# Designing an antibody Fv against a bacterial response regulator receiver domain-containing protein

Target sequence: MHILFVDDLPDTRDVFRLAFGIQGHQTSLASNGREAVEAVREAAFDAIIIDVEMPEMNGFDAVTHIRGLEHGIKVPIIMFTAYGDNEAQEKSTAAGADLLLHKPILPQELLLRIEQLST

Starting Fv, with heavy (HC) and light (LC) chains each numbered sequentially: VH: EVQLLESGGGLVQPGGSLRLSCAASGFTFSNYPMSWVRQAPGKGLEWVSSITIDEDGTYYADSVKGRFTISRDNSKNTLYLQMNSLRAEDTAVYYCARITPLGGGGGYGLDVWGQGTTVTVSS VL: QAVLTQPASLSASPGASASLTCTLRSGISVGKYAIYWYQQKPGSPPQYLLRYSSDSNKQQGSGVPSRFSGSKDASANAGILLISGLQSEDEADYYCMIDDKLDFVFGGGTKLTVL

Computed backbone of the complex, before any changes:
């Protein structure tokens, strides 16, 4: 799969890119919502994994924007957050994400969830 | 308050052309895909066309492909429908509607509608 | 074959319930689509009522009374709009809709009469 992974923390991006690469997946990285939106303008991905809490454009706003793009209309989108509550779940659904997961999350769990959404 | 206001309807002969406009207010227009839906007199709703926020994706019903062109100007918060080679069966009220991800996980709905503008194609 | 089929008319008494059906064409499963419902009164544009995908994935339109609810009947391959406690202002045309990549398909509509 070609996965877009969006998180503002460089170490987190590197860990997940390496882990997905070991499993045979290609990973593109974005450090904020604006970069994520631009990545989706330029290419189609098999899945998008995006952090809720980011500078410049938070994850909810980024997902709303991505869902308006041709390459973003149907792609599986998983959001993840350290601060998940009922409000975060409602915002995630309203923005058009498929799933909201609580941190910490193992790369293997993310891959399993992506596979379940793709079927 | 989110509002959509259509204009540009009128009486036109078969084979003629019209350009419809839809003025948007009360929301960030550039963040939303947009749609045109029409309703012939005494008939049901028929989807006509949709456009993505970046204009790269345009979608048309088979009945209007090649004759109608959807476009938008995000700097003017305006959606357009250029209608060429008009036919009697294009006679309808034309609604502008906002597309939102109401279905979650890639499902989309039409949550805000304008009041409509009437197009009459008659000899 | 129409993609979405709705009965042309339905009548019910004030205070009763009305169950409006939206049947998908054979070969298209109701389980795979969100079903959107719209109300239209004479001389007015349609108004969004609600969307139903599942009991855990549904959404009520802004200001829409809770007496409007959605469901699915998998054995009939249909979406259902339930209106309970019918009031005279519920008399309207009702349309179901599904989407596929910003392509939208409407049912033919049901005229609900409250008598």
């Amino acid at each position: 799969m070609h996965i877009l992974f969006v998180d503002d923390l460089p170490d987190t991006r590197d860990v997940f890119r390496l882990a997905f690469g070991i499993q045979g997946h290609q990973t593109s990285l974005a450090s904020n919502g604006r970069e994520a939106v631009e990545a989706v303008r330029e290419a189609a991905f098999d899945a998008i994994i995006i952090d809720v809490e980011m500078p410049e454009m938070n994850g909810f706003d980024a997902v709303t924007h991505i869902r308006g793009l041709e390459h973003g209309i149907k792609v599986p989108i998983i959001m993840f957050t350290a601060y998940g509550d009922n409000e975060a779940q409602e915002k995630s659904t309203a923005a058009g994400a498929d799933l909201l997961l609580h941190k910490p999350i193992l790369p293997q769990e993310l891959l399993l969830r992506i596979e379940q959404l793709s079927t | 308050e989110v509002q959509l206001l259509e204009s540009g309807g009128g009486l036109v002969q078969p084979g003629g052309s019209l350009r419809l406009s839809c003025a948007a207010s009360g929301f960030t227009f550039s963040n939303y895909p947009m749609s045109w839906v029409r309703q012939a007199p005494g008939k049901g709703l028929e989807w006509v066309s949709s456009i993505t926020i970046d204009e790269d994706g345009t979608y048309y019903a088979d009945s209007v492909k090649g004759r109608f062109t959807i476009s938008r100007d995000n700097s003017k918060n305006t959606l357009y429908l250029q209608m060429n080679s008009l036919r009697a069966e294009d006679t309808a009220v034309y609604y502008c509607a906002r597309i939102t991800p109401l279905g979650g996980g890639g499902g989309y709905g039409l949550d805000v509608w304008g009041q409509g503008t009437t197009v009459t194609v008659s000899s | 074959q129409a993609v979405l089929t709705q009965p042309a008319s339905l009548s019910a008494s004030p205070g009763a319930s009305a169950s409006l059906t939206c049947t998908l064409r054979s070969g298209i499963s109701v389980g795979k689509y969100a079903i959107y419902w719209y109300q239209q009164k004479p001389g007015s544009p349609p108004q969004y009522l609600l969307r139903y995908s599942s009991d855990s994935n549904k959404q009520q339109g802004s200001g829409v009374p809770s007496r409007f609810s959605g469901s699915k009947d998998a054995s009939a391959n249909a979406g259902i709009l339930l209106i309970s406690g019918l009031q005279s202002e519920d008399e309207a045309d009702y349309y179901c809709m599904i989407d596929d990549k910003l392509d939208f398909v409407f049912g033919g509509g049901t005229k609900l009469t409250v008598l």

All structures and binding outcomes here are computed predictions, and none has been measured.

## Variant 1

What does HC P101I, in CDR-H3, do to the starting design, our first reference?

Result: Predicted binding is about the same, so the reference stays. Proline rests against target A95 and G96, whereas isoleucine meets R67 and G96. HC Y108 stops packing against target R67, and LC D100 loses its salt bridge to target K74, which may offset the new contact.

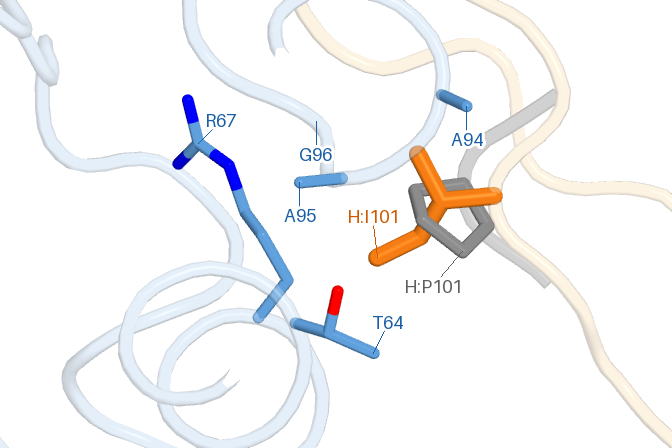
HC P101I near target R67, A95 and G96, with the old side chain gray, the new one orange and target residues blue. Throughout, dashed lines are the polar contacts of just the one model drawn; the text counts only contacts that most of the models share.

## Variant 2

What happens when HC G105Q adds a polar side chain to CDR-H3?

Result: Predicted affinity is essentially unchanged, and glycine is retained. Its backbone hydrogen bond to target G96 gives way to a glancing contact with D98, while HC P101 gains packing against target R67, possibly compensating.

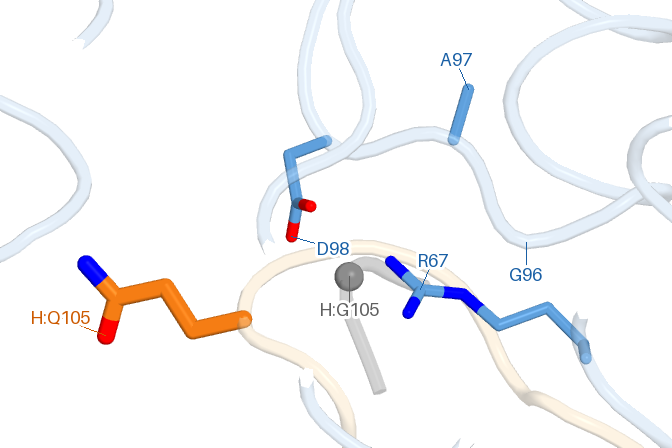
HC G105Q beside target G96, A97 and D98.

## Variant 3

How do HC D54S and G57M in CDR-H2 fare with LC L102V in CDR-L3?

Result: This variant is expected to be a much weaker binder and is dropped. In the reference, HC D54 lies against target L69, HC G57 grazes target E70, and LC L102 contacts target I73. The variant cannot be placed reliably, so contacts do not reveal which substitution matters.

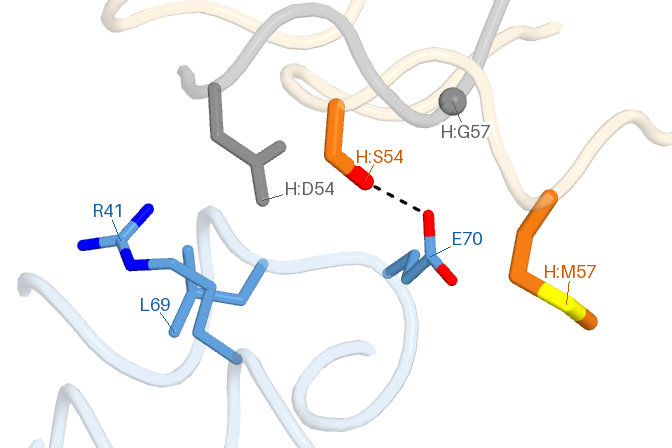
HC D54S and G57M with target R41, L69 and E70.

## Variant 4

What follows from HC G104K, G105R and Y108L, all in CDR-H3?

Result: Predicted affinity decreases sharply, with no dependable binding geometry, and the reference stands. The two glycines lie by target G96, while HC Y108 packs against target R67 and I73 and hydrogen-bonds to their backbones. Leucine lacks tyrosine's hydroxyl, and two long cationic side chains might crowd the loop, but these effects are not separated.

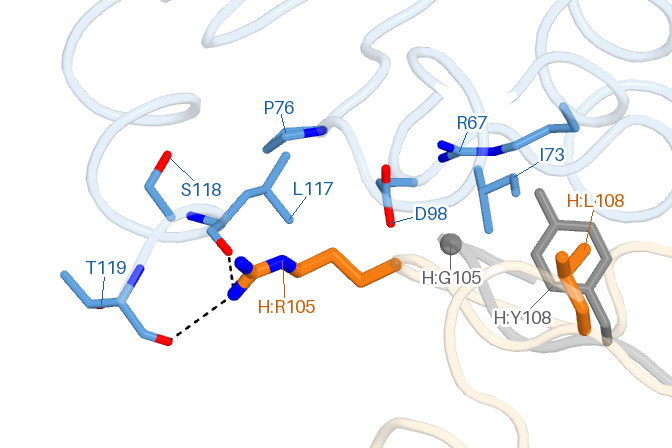
HC G105R and Y108L with target R67, I73 and D98.

## Variant 5

What if all three HC loops change, through P33I, T52S and Y108F?

Result: Predicted binding is weaker, and the set is discarded. The original HC P33 contacts target G68, and HC T52 contacts target E70. Phenylalanine keeps the ring of HC Y108 but cannot make its side-chain hydrogen bonds. That could contribute, although the variant's placement is uncertain.

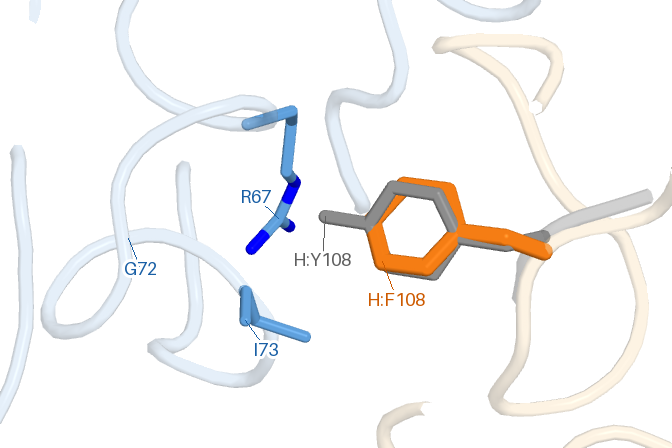
HC Y108F near target R67, G72 and I73, with the variant overlaid on the reference pose.

## Variant 6

How does the Fv respond to HC N31G and P33T in CDR-H1 plus T52M in CDR-H2?

Result: A much weaker binder is expected, so none is kept. The original residues line one stretch of the target, respectively brushing T64 and H65, contacting G68 and contacting E70. Without a trustworthy model of the new complex, the loss cannot be assigned to any one of them.

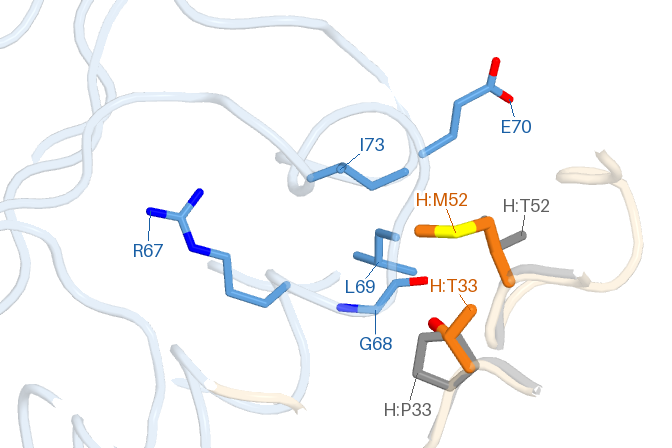
HC T52M and P33T near target G68, L69 and E70, superimposed on the reference pose.

## Variant 7

What does HC T52S do alone?

Result: Predicted affinity decreases greatly, and threonine stays. Serine preserves the hydroxyl but removes a methyl group from a residue that sits against target E70. That methyl may support packing or the shape of CDR-H2, though no reliable pose emerges to show it.

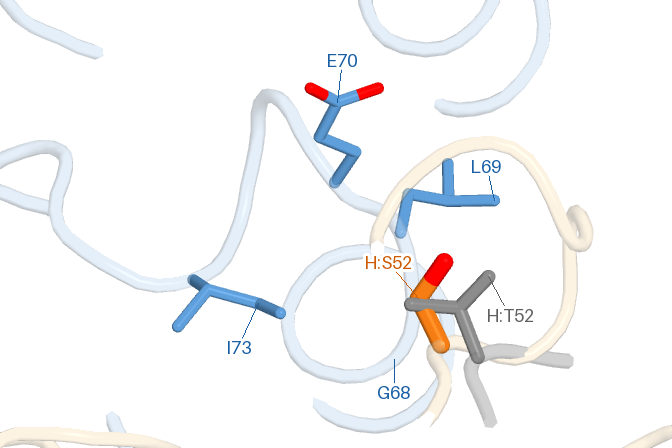
HC T52S beside target L69, E70 and I73.

## Variant 8

What comes of lengthening an amide side chain in CDR-H1 with HC N31Q?

Result: Predicted binding holds level, and the reference is unchanged. Asparagine skims target T64 and H65, and glutamine skims only H65, suggesting a peripheral position. Elsewhere, HC T52 gains contact with target I73, while the salt bridge from LC D100 to target K74 disappears.

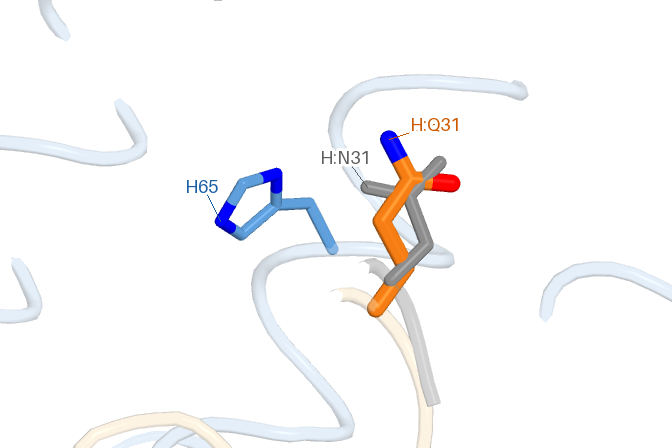
HC N31Q next to target H65.

## Variant 9

What is the effect of HC T52L, D56K and Y59N within CDR-H2?

Result: The variant is expected to be a weaker binder and is set aside. In the reference, HC T52 and, marginally, HC D56 touch target E70, while HC Y59 leans on target I73. Lysine could in principle attract target E70, but losing the threonine or the aromatic ring may outweigh that. The new contacts are unresolved.

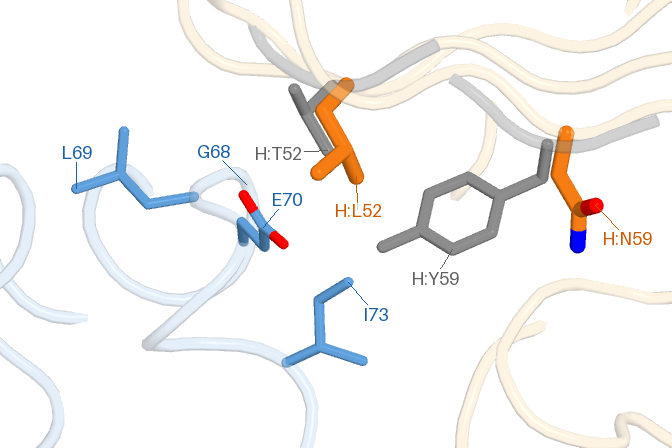
HC T52L and Y59N with target L69, E70 and I73.

## Variant 10

What changes when LC D100E extends an acidic side chain in CDR-L3?

Result: Predicted affinity hardly moves, and aspartate remains. Its salt bridge with target K74 becomes a faint contact with glutamate, which suggests that this particular bridge contributes little.

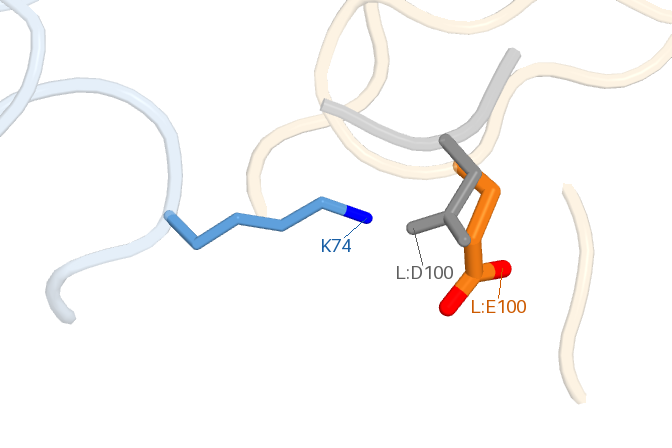
LC D100E beside target K74.

## Variant 11

What does the same extension do in CDR-H2, as HC D54E?

Result: The modelled interface improves greatly, and this variant becomes the reference. Aspartate only packs against target L69. Glutamate keeps that contact, packs and forms a salt bridge with target R41, and hydrogen-bonds to target H65. One extra methylene apparently brings the carboxylate within reach of both partners. HC D56 also gains packing against target L69 and a hydrogen bond to the backbone of target E70.

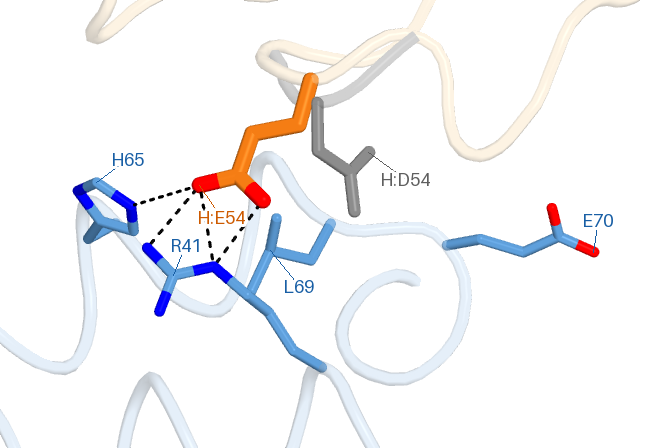
HC D54E among target R41, H65, L69 and E70.

## Variant 12

How do HC E55A in CDR-H2, LC S53A in CDR-L2 and LC D99E in CDR-L3 perform together?

Result: Predicted binding is weaker than for the new reference, so they are not adopted. None of these positions touches the target consistently before or after, leaving the decline unexplained by contacts.

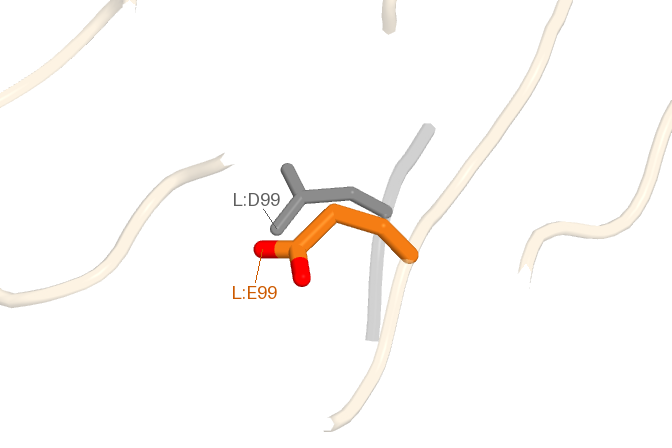
LC D99E, with no target residue close enough to be drawn.

## Variant 13

What if LC D99E instead accompanies HC P101I and G107Q in CDR-H3?

Result: Predicted affinity increases, and all three join HC D54E in the reference. LC E99 forms a salt bridge with target K74, where the shorter aspartate has no steady contact. HC I101 keeps proline's contact with target G96 and adds target R67. HC Q107, like the glycine it replaces, has no lasting target partner. The HC G106 backbone gains a hydrogen bond to target K74, while HC P33 loses its packing against target G68.

The gain belongs to the combination: HC P101I alone is neutral in variant 1, and LC D99E forms no bridge in variant 12.

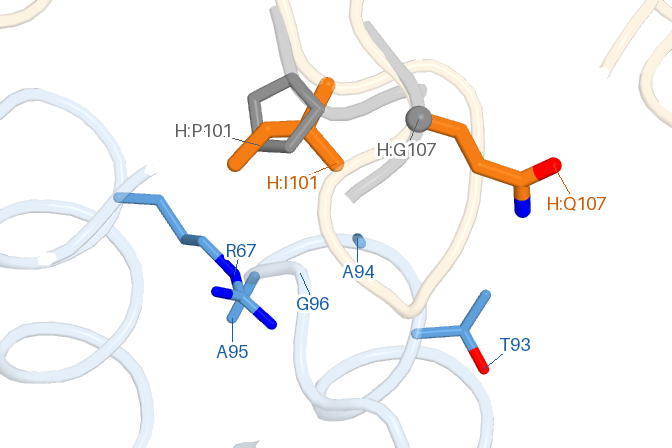
HC P101I and G107Q near target R67, A95 and G96.

## Variant 14

Where do HC G104H and G105A in CDR-H3, with LC K101Q in CDR-L3, take the design?

Result: Predicted binding is far weaker, and the reference holds. There, HC G104 grazes target T93 and A97, HC G105 makes backbone hydrogen bonds with target G96 and A97, and LC K101 lies against target K74. Replacing the glycines may hinder this close approach, but the new geometry is uncertain and the LC substitution could also contribute.

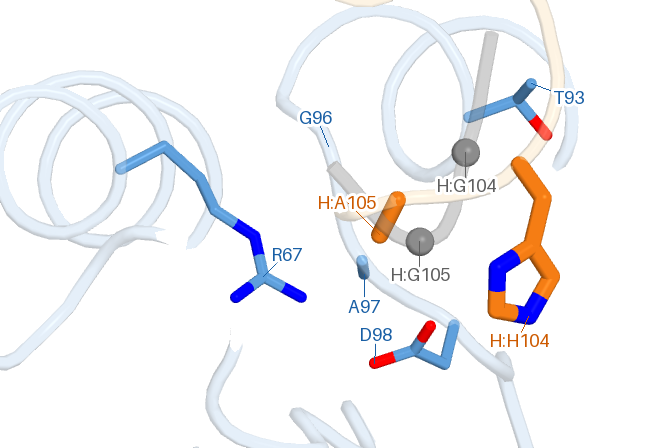
HC G105A and G104H with target T93, G96 and A97.

## Variant 15

What happens when HC T52R brings a positive charge into CDR-H2?

Result: Predicted affinity decreases steeply, and arginine is rejected. Threonine now fits against target L69 and E70. Arginine might be too bulky here despite the nearby negative charge, though the variant has no well-defined placement to confirm this.

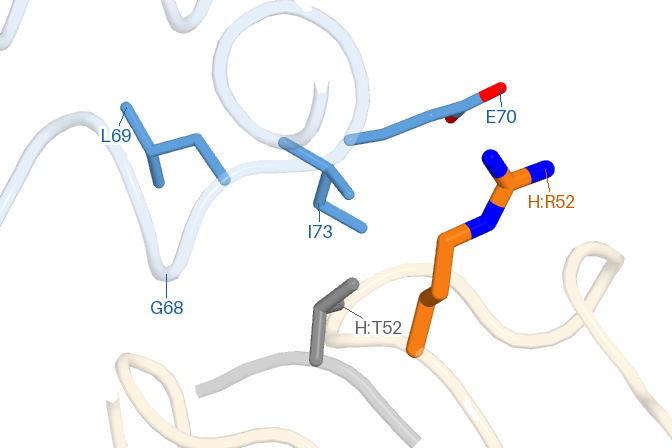
HC T52R near target G68, L69 and E70.

## Variant 16

How does HC T52S behave in the current reference?

Result: The modelled interface deteriorates, so threonine again stays. Its packing against target L69 and E70 shrinks to light touches on G68, L69 and E70. The penalty is smaller than in variant 7, but both results suggest that the methyl group fills useful space.

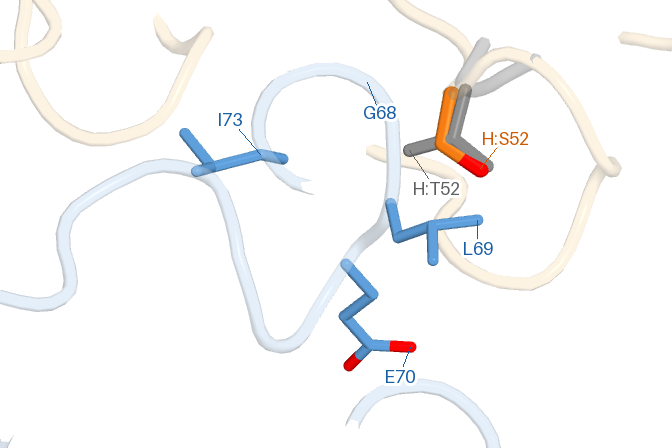
HC T52S with target G68, L69 and E70.

## Variant 17

What does a branched hydrophobic side chain do in CDR-H2, as HC E54V?

Result: The variant is expected to be a much weaker binder, and glutamate is retained. Valine can supply neither the salt bridge to target R41 nor the side-chain hydrogen bond to target H65. Their loss is a plausible cause, although the complex is not modelled with confidence.

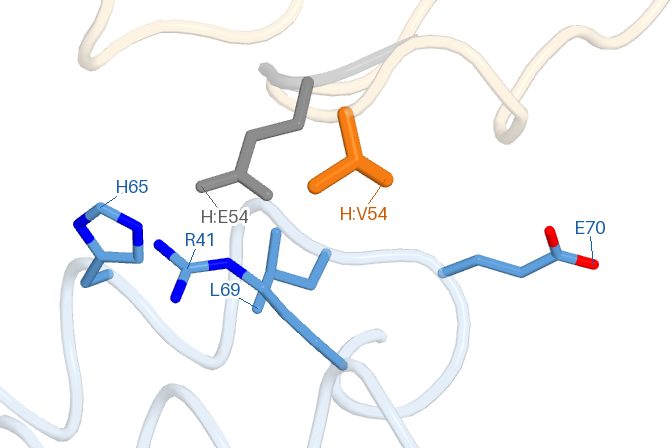
HC E54V near target R41, H65 and L69, laid over the reference pose.

## The final design and what the predictions favor

Variant 13 is the best overall, carrying HC D54E, P101I and G107Q and LC D99E. Its interface is confidently modelled, and its predicted binding is much stronger than that of the starting Fv.

Final sequence: VH: EVQLLESGGGLVQPGGSLRLSCAASGFTFSNYPMSWVRQAPGKGLEWVSSITIEEDGTYYADSVKGRFTISRDNSKNTLYLQMNSLRAEDTAVYYCARITILGGGGQYGLDVWGQGTTVTVSS VL: QAVLTQPASLSASPGASASLTCTLRSGISVGKYAIYWYQQKPGSPPQYLLRYSSDSNKQQGSGVPSRFSGSKDASANAGILLISGLQSEDEADYYCMIEDKLDFVFGGGTKLTVL

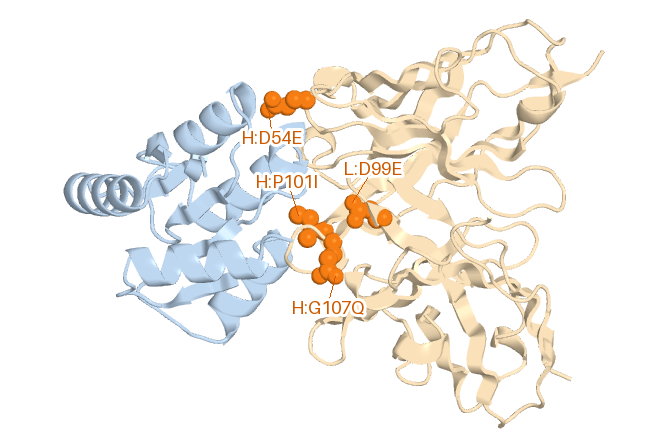
The final complex, with the target pale blue, the binder pale orange and side chains that differ from the start as orange spheres.

The predictions most clearly favor glutamate at HC 54, an acid long enough to reach target R41 and H65, and threonine at HC 52 against target L69 and E70. Between them, HC I53, never varied, supplies hydrophobic packing and a backbone hydrogen bond to target G68.

Support elsewhere comes mainly from combined substitutions. It favors aromatic or aliphatic side chains around target I73 (HC Y59, HC Y108 and LC L102), isoleucine at HC 101 by target R67 and G96, and glutamate at LC 99 facing target K74.

The predictions argue against shrinking or enlarging HC T52, and against a shorter acid or valine at HC 54. Replacing HC G104 and G105 together also looks risky, although both such variants carry another substitution and HC G105Q alone is tolerated.